# A nanobody against an ImmA/IrrE family metallo-endopeptidase

The surface this nanobody covers has two parts: a loop running into a short strand, and a neighbouring face of helices that mixes charged, polar and hydrophobic side chains. It belongs to an ImmA/IrrE family metallo-endopeptidase from Weissella.

The target, possibly one domain of the full protein: MNETLIVGGTPYEVIEVEVIDNDPMIWGQTVYEKHQLLIKQGLDDVRKRQTIIHELLHAIFFESGYAEHEEEMVNRLGITLSAIKLVKENDTPETGMSDSELISFGF

The starting nanobody: QVQLQESGGGTVQPGGSLKLSCSAAPESTEGIIFMGWFRQAPGQEREFVAGIESSDGITYYADSVKGRFTISRDNAMNAVYLQMNSVKAEDTAVYYCAAMLGGWRPSSVASYDYWGQGTQVTVSS

Predicted starting complex, target first:
């Protein structure tokens, strides 16, 4: 199943693979020259979403002109982004961020 | 905010066994997706030893410890253990417990958000 994320006008393909760089301890990787976000197969839904957000942030930094950026910063921002909630007046806060919420904000 | 405390370090003879424990404050395990053990010998960088996923309990090991060390966990990731068997002199290090809220690579220190203070393991005859 291939999904595409348009990052600053550039299409990035989200590709699930059995193993990344022959290292089963890599859950995700951004391949800038191919515009690919590689995601390891077998991750549960929560870990997969967080991993995709982490790799997406690499692409966002790159497409925004920050080709060099720190992994620690990407990790911390990814955790915060994963927890963003849209809180509507008189509603109970929803958990996490979803593709639907990003689309609602006009992304 | 997660606070991690290691215990169980000490001196052990080559070929012997030792069990390390890492506990998180009971209220603070929410959101942890992965717990890992790292070690650091004098003059070296921290290196990954073993890790375990919160949800399905899948384990990961560095090649240098496969078959000798076993990682396990208890009660919704409130505690993780590292059973060290057939220890060697090269296992001498400070062992650190670490917790991941979100990350992409369990062997990378940058994937971990919380760290314990470390516990010394010394393998000597």
């Amino acid at each position: 199943m291939n999904e595409t994320l348009i990052v600053g006008g550039t299409p990035y393909e989200v590709i699930e693979v059995e193993v990344i760089d022959n290292d089963p301890m890599i859950w995700g990787q951004t391949v800038y020259e191919k515009h690919q976000l590689l995601i390891k197969q077998g991750l549960d839904d929560v870990r997969k979403r967080q991993t995709i957000i982490h790799e997406l942030l690499h692409a966002i930094f790159f497409e925004s002109g920050y080709a060099e950026h720190e992994e620690e910063m990407v990790n911390r921002l990814g955790i915060t982004l994963s927890a963003i909630k849209l809180v509507k007046e008189n509603d109970t806060p929803e958990t996490g961020m979803s593709d639907s919420e990003l689309i609602s904000f006009g992304f | 905010q997660v606070q991690l405390q290691e215990s169980g370090g000490g001196t052990v003879q080559p070929g012997g066994s030792l069990k390390l424990s890492c506990s998180a404050a009971p209220e603070s395990t929410e959101g942890i997706i992965f717990m890992g053990w790292f070690r650091q010998a004098p003059g070296q960088e921290r290196e990954f030893v073993a890790g375990i996923e919160s949800s399905d309990g899948i384990t990961y090991y560095a090649d240098s410890v496969k078959g000798r060390f076993t990682i396990s966990r208890d009660n919704a990731m409130n505690a993780v253990y590292l059973q060290m068997n057939s220890v060697k002199a090269e296992d001498t290090a400070v062992y650190y417990c670490a917790a991941m809220l979100g990350g992409w690579r369990p062997s990378s220190v940058a994937s971990y958000d919380y760290w314990g203070q470390g516990t010394q393991v010394t393998v000597s005859s």

Numbering is sequential along each chain and follows no antibody scheme. All structures and binding outcomes here are computed rather than measured. Each variant makes one edit to the nanobody and is compared with the parent sequence, the best design up to that point.

## The target's loop and helices

Y60L, in CDR2: gain, loss, or wash?

Result: A predicted loss. The binder's Tyr60 rests on target Met25 and Trp27 and hydrogen-bonds to the latter. Leucine has neither the ring nor the hydroxyl, and the variant yields no reliable model of the complex.

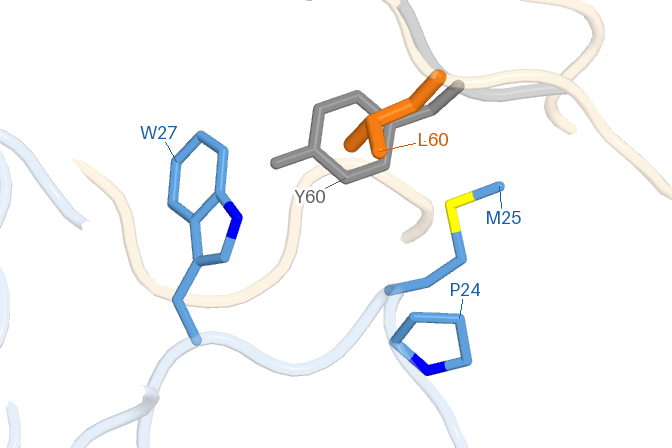
Y60L near target Pro24, Met25 and Trp27, with the old side chain gray, the new one orange and target residues blue. Each close-up shows one of several predicted models, with close polar atoms joined by dashes; the text goes by what most predictions agree on, which may be fewer bonds.

Is P106V, in CDR3, harmful or helpful?

Result: Helpful, the prediction says. Both residues lie against target Met25 and Trp27, but valine adds a backbone-to-backbone hydrogen bond with Met25. Proline has no amide hydrogen to donate, which plausibly explains the gain. Although the binder's Ser107 loses touch with Met25, this variant becomes the parent sequence.

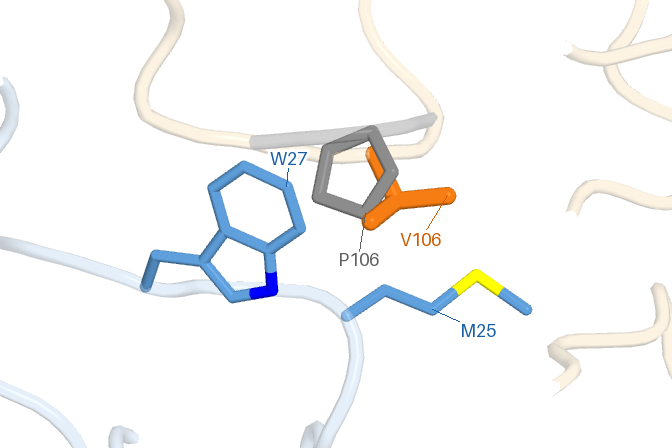
P106V with target Met25 and Trp27.

Does L101E, in CDR3, improve recognition of the target?

Result: No, predicted recognition is about the same. Glutamate keeps leucine's contact with target Ile79. A backbone hydrogen bond to target Gln50 disappears while the binder's Gly103 gains one to target Asn75, perhaps an even trade. Leucine stays.

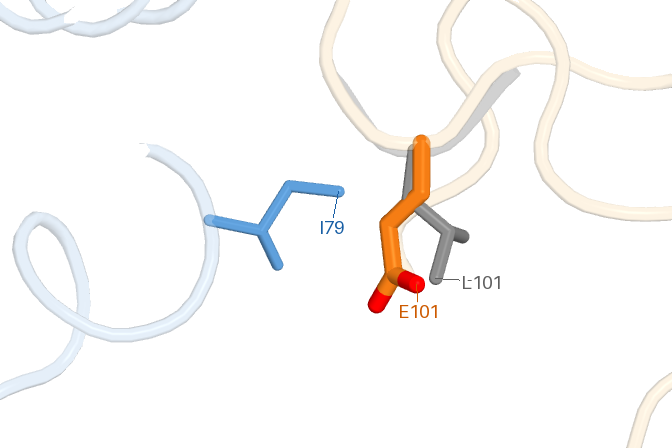
L101E with target Ile79.

## CDR2 beside target Asp44

What is the binding verdict on D56Y?

Result: Unfavorable, with weaker binding predicted. The binder's Asp56 sits near target Asp44, and tyrosine replaces that pairing of like charges with a packing contact. This sounds beneficial, so the contacts leave the loss unexplained.

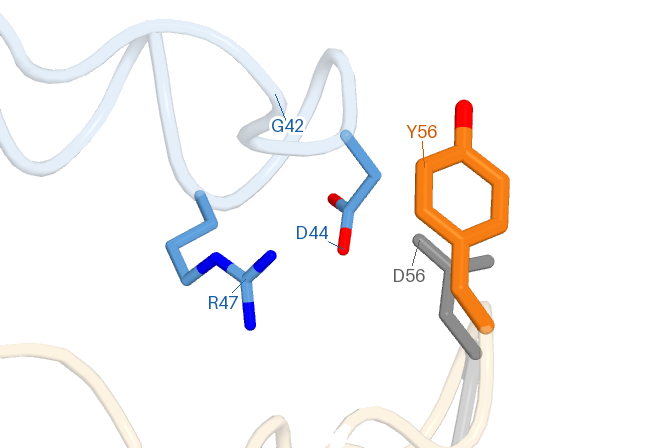
D56Y with target Gly42, Asp44 and Arg47.

Does S55Y weaken the interaction?

Result: No, the modelled interaction is essentially unaffected. The binder's Ser55 hydrogen-bonds to target Asp44, whereas tyrosine only grazes it. The edit is not adopted.

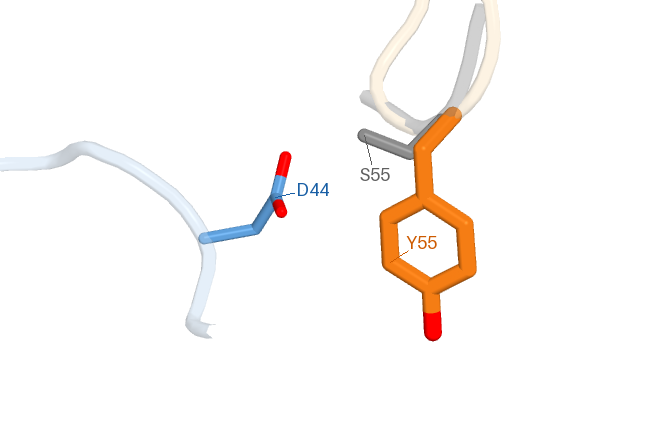
S55Y with target Asp44.

And S55A: gain, loss, or wash?

Result: A wash in the prediction. Alanine also gives up the hydrogen bond and hardly reaches target Asp44. Since a large and a small replacement fare alike, that bond probably contributes little. Serine remains.

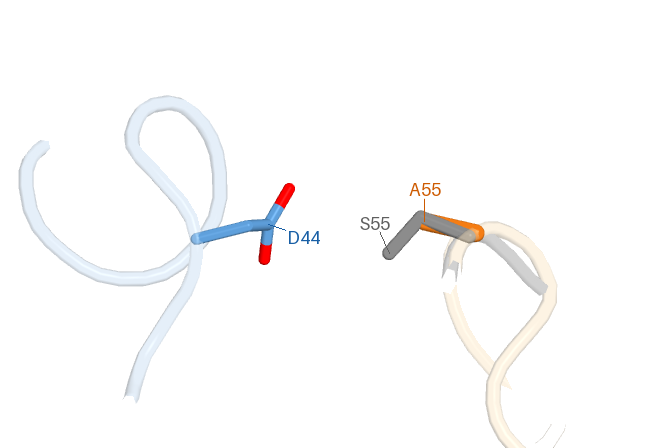
S55A with target Asp44.

## Around target Trp27 and Arg47

Is W104Y, in CDR3, harmful or helpful?

Result: Harmful, by the calculation. The binder's Trp104 forms backbone hydrogen bonds with target Trp27 and Gly28, and its side chain lies against His54, Glu71 and Asn75. Tyrosine keeps all but the Asn75 contact. The smaller ring may fill the site less well, and new contacts from the binder's Ile33 and Ala110 do not make up the difference.

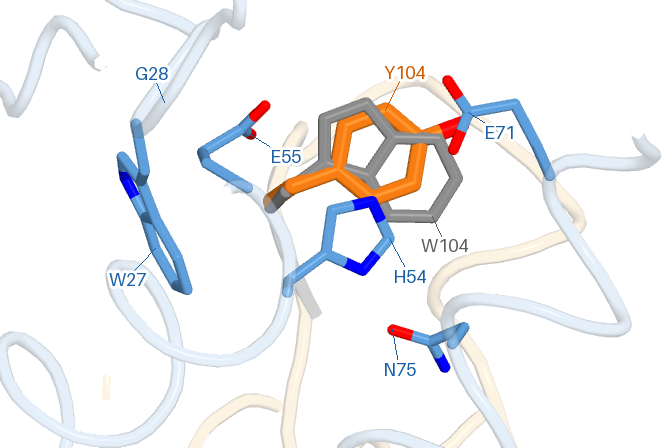
W104Y with target Trp27, Gly28, His54, Glu55, Glu71 and Asn75.

Does Y60D improve recognition?

Result: No, predicted recognition worsens sharply. Tyrosine covers target Met25 and hydrogen-bonds to Trp27, while aspartate leaves the complex without a trustworthy placement. A short, charged side chain is probably a poor partner for these hydrophobic residues.

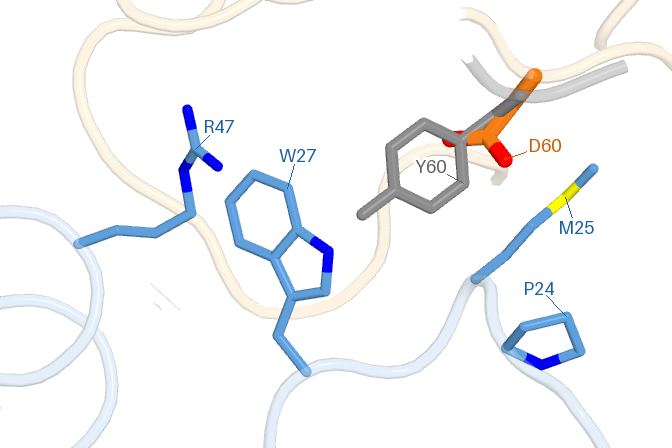
Y60D with target Pro24, Met25, Trp27 and Arg47.

What is the verdict on I33W, in CDR1?

Result: Favorable, with stronger binding predicted. Isoleucine leans on target Arg47, whereas tryptophan reaches Val46 and Gln50, so its broad ring may cover more of that helix. The binder's Gly103 also gains a backbone hydrogen bond to target Asn75, while Trp104 loses contact with that residue. The edit joins the parent sequence.

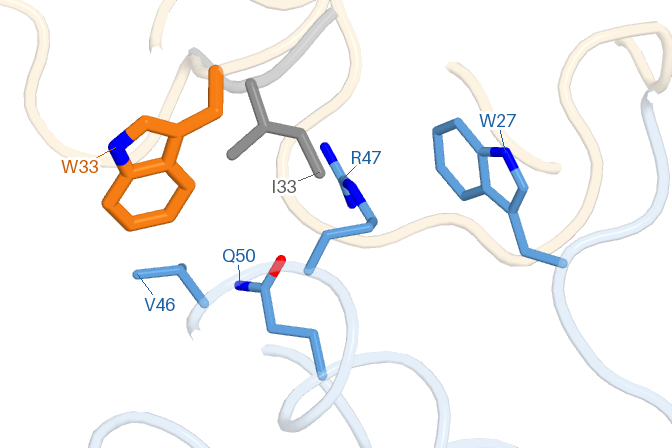
I33W with target Trp27, Val46, Arg47 and Gln50.

## CDR3, from target Asn75 to Asp23

Does D113Q weaken the interaction?

Result: No, the modelled interaction tightens. Aspartate hydrogen-bonds to target Asn75; the longer, neutral glutamine instead rests on Ile79. Elsewhere in the binder, Gly102 takes over Gly103's bond to Asn75, Trp104 regains its Asn75 contact, Ala110 meets target Glu72, and Ser55 lets go of target Asp44. The gain may reflect a better seating of the whole loop, and the edit is carried forward.

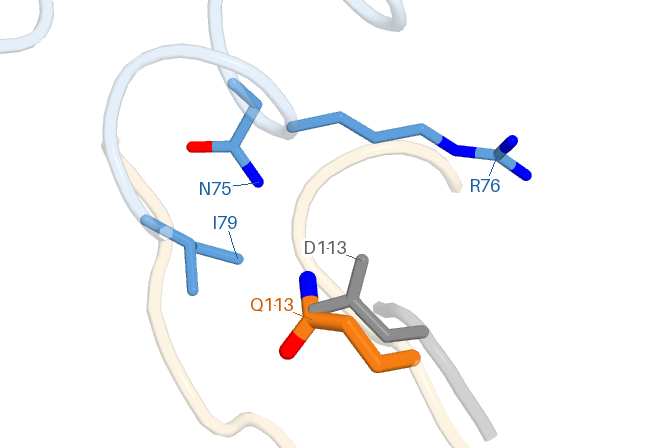
D113Q with target Asn75, Arg76 and Ile79.

S111V: gain, loss, or wash?

Result: A large predicted loss. Serine and valine both merely brush target Asn75, but the neighbours change. The binder's Ala110 loses its backbone hydrogen bond to Asn75 and Gln113 leaves target Ile79, though Ser107 returns to target Met25. The branched side chain may distort this stretch of CDR3.

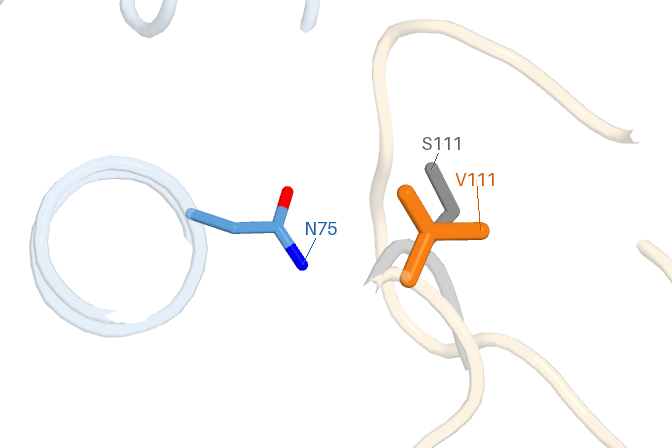
S111V with target Asn75.

Is R105S harmful or helpful?

Result: Harmful, as modelled. The binder's Arg105 makes a salt bridge with target Asp23 and lies along Ile26. Serine only skims the target's loop, and probably lacks both the charge and the reach this position uses.

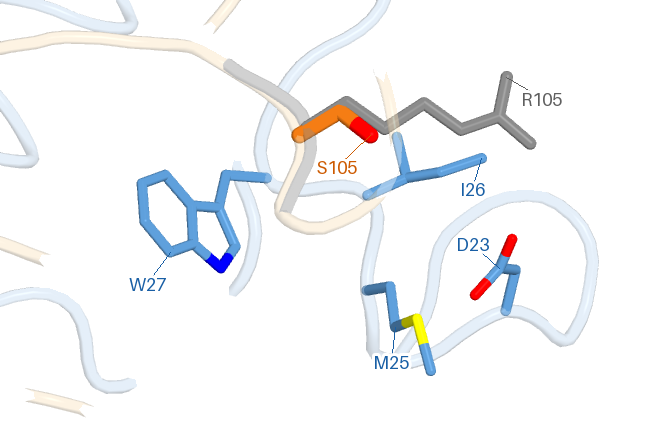
R105S with target Asp23, Met25, Ile26 and Trp27.

Does W104Y improve recognition now that the parent sequence carries Trp33 and Gln113?

Result: No, predicted recognition is far worse. Tyrosine again keeps the backbone bonds and the contacts with target His54 and Glu71 but misses Asn75. This time the binder's Arg105 also loses its salt bridge to target Asp23, which may deepen the loss.

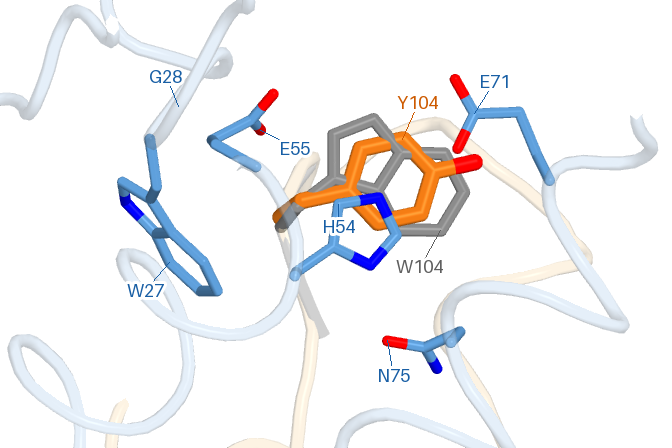
W104Y with target Trp27, Gly28, His54, Glu55, Glu71 and Asn75.

What is the verdict on G102D?

Result: Unfavorable, with much weaker binding predicted. Glycine's backbone hydrogen-bonds to target Asn75. Aspartate loses that bond, forms one with His54, and presses against His54, Asn75, Gly78 and Ile79. Meanwhile the binder's Trp104 comes away from Asn75, and Ala110 from target Glu72. A side chain here probably crowds the loop, so added contacts need not mean a better fit.

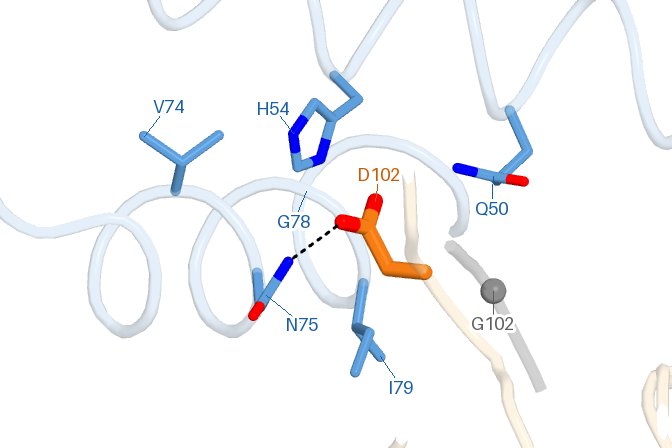
G102D with target Gln50, His54, Val74, Asn75, Gly78 and Ile79.

## Target Met25, Trp27 and Gly28

Does Y60V weaken the interaction?

Result: Yes, the modelled interaction weakens greatly. In this parent sequence Tyr60 simply rests on target Met25, as valine does too. However, the binder's Phe34 loses contact with target Trp27, suggesting that tyrosine's bulk helps organize the surrounding packing.

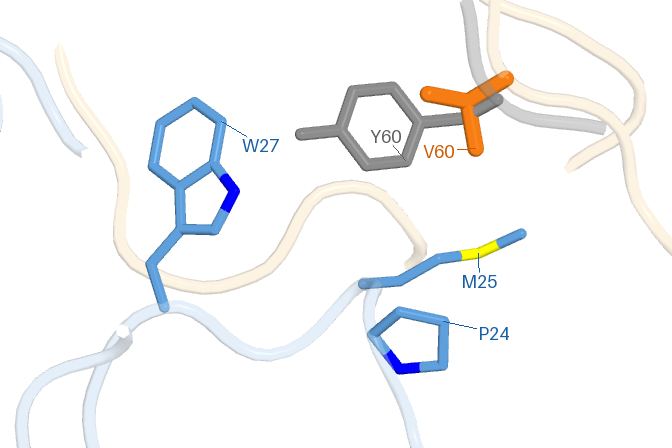
Y60V with target Pro24, Met25 and Trp27.

Y60L on the current parent sequence: gain, loss, or wash?

Result: A predicted loss. Leucine keeps the contact with target Met25, but the binder's Arg105 loses its salt bridge to target Asp23. Hydrophobicity alone seems insufficient at position 60, where the aromatic ring's shape may matter.

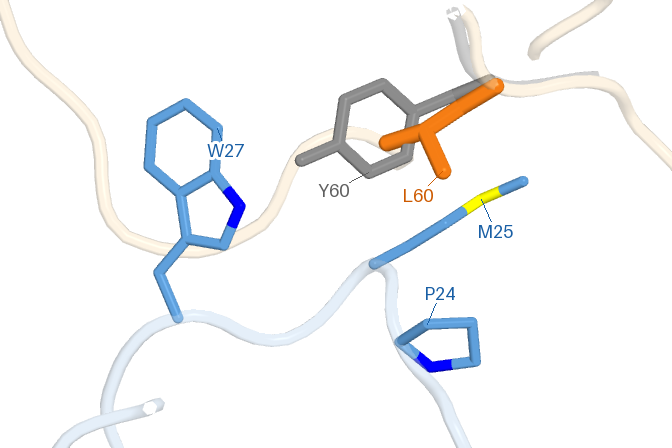
Y60L with target Pro24, Met25 and Trp27.

Is F34I, in CDR1, harmful or helpful?

Result: Helpful, according to the model. Both side chains touch target Trp27. With isoleucine, the binder's Trp33 leaves target Val46 and lies against Trp27 and Gln50, while Ala110 reaches target Glu71. The smaller residue may give its neighbour room to settle, and the edit is kept.

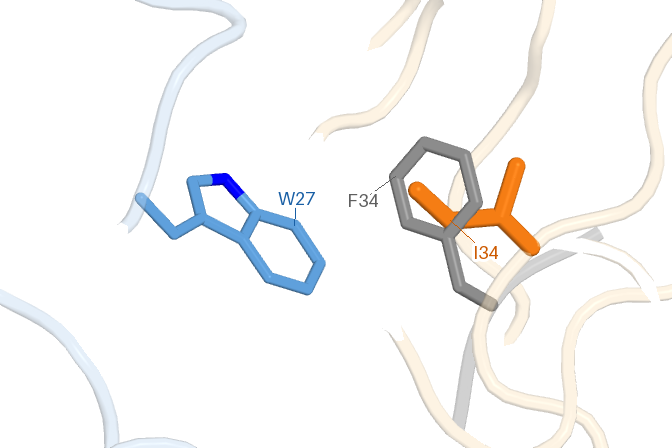
F34I with target Trp27.

Does W104G improve recognition?

Result: No, predicted recognition is much poorer. Glycine removes the ring that lies against target His54, Glu71 and Asn75, and no dependable complex emerges. Although glycine could in principle make the same backbone bonds, the side chain seems necessary to anchor them.

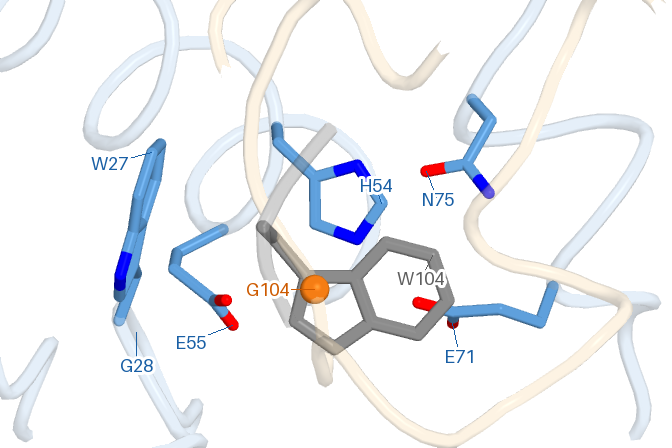
W104G with target Trp27, Gly28, His54, Glu55, Glu71 and Asn75.

What is the verdict on V106I?

Result: Indifferent, with no real change predicted. Isoleucine preserves valine's backbone bond to target Met25 and its contacts with Met25 and Trp27. The extra carbon appears to add nothing, so valine stays.

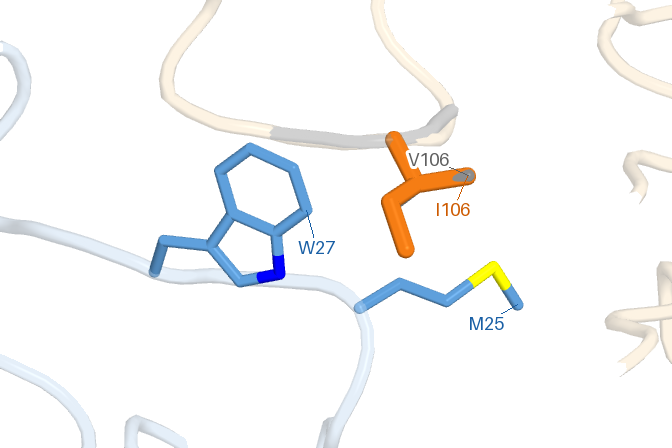
V106I with target Met25 and Trp27.

## The whole interface

The best design carries I33W, F34I, P106V and D113Q. It is predicted to bind far better than the starting nanobody, with a confidently modelled interface.

Its sequence: QVQLQESGGGTVQPGGSLKLSCSAAPESTEGIWIMGWFRQAPGQEREFVAGIESSDGITYYADSVKGRFTISRDNAMNAVYLQMNSVKAEDTAVYYCAAMLGGWRVSSVASYQYWGQGTQVTVSS

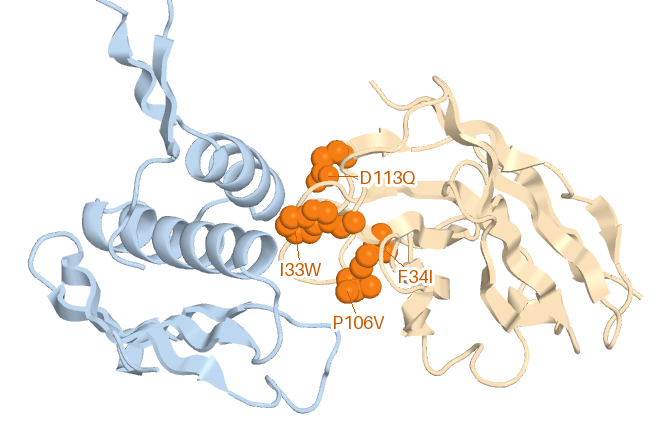
The final complex, with the target pale blue, the binder pale orange and side chains that differ from the start as orange spheres.

What does this target want from a binder? The predictions favor a CDR3 that pairs its backbone with target Met25, Trp27 and Gly28. They favor tryptophan at binder position 104, arginine at 105 facing target Asp23, and valine or isoleucine at 106, offering an amide hydrogen. Along the target's Asn75 helix, they favor glycine at 102, serine at 111 and glutamine at 113, with the backbones of Gly102 and Ala110 bonding to Asn75.

Over target Met25 and Trp27, the preferred binder residues are Tyr60, Trp33 and Ile34. Phe48 and Met100 complete that hydrophobic cover and Glu53 pairs with target Arg47, though none of these three is varied. Positions 55 and 101 tolerate the replacements tried.

The predictions argue against shrinking the binder's Tyr60, Trp104 or Arg105, against crowding positions 102 and 111, and against swapping Asp56 for tyrosine, even though that removes a like-charge pairing.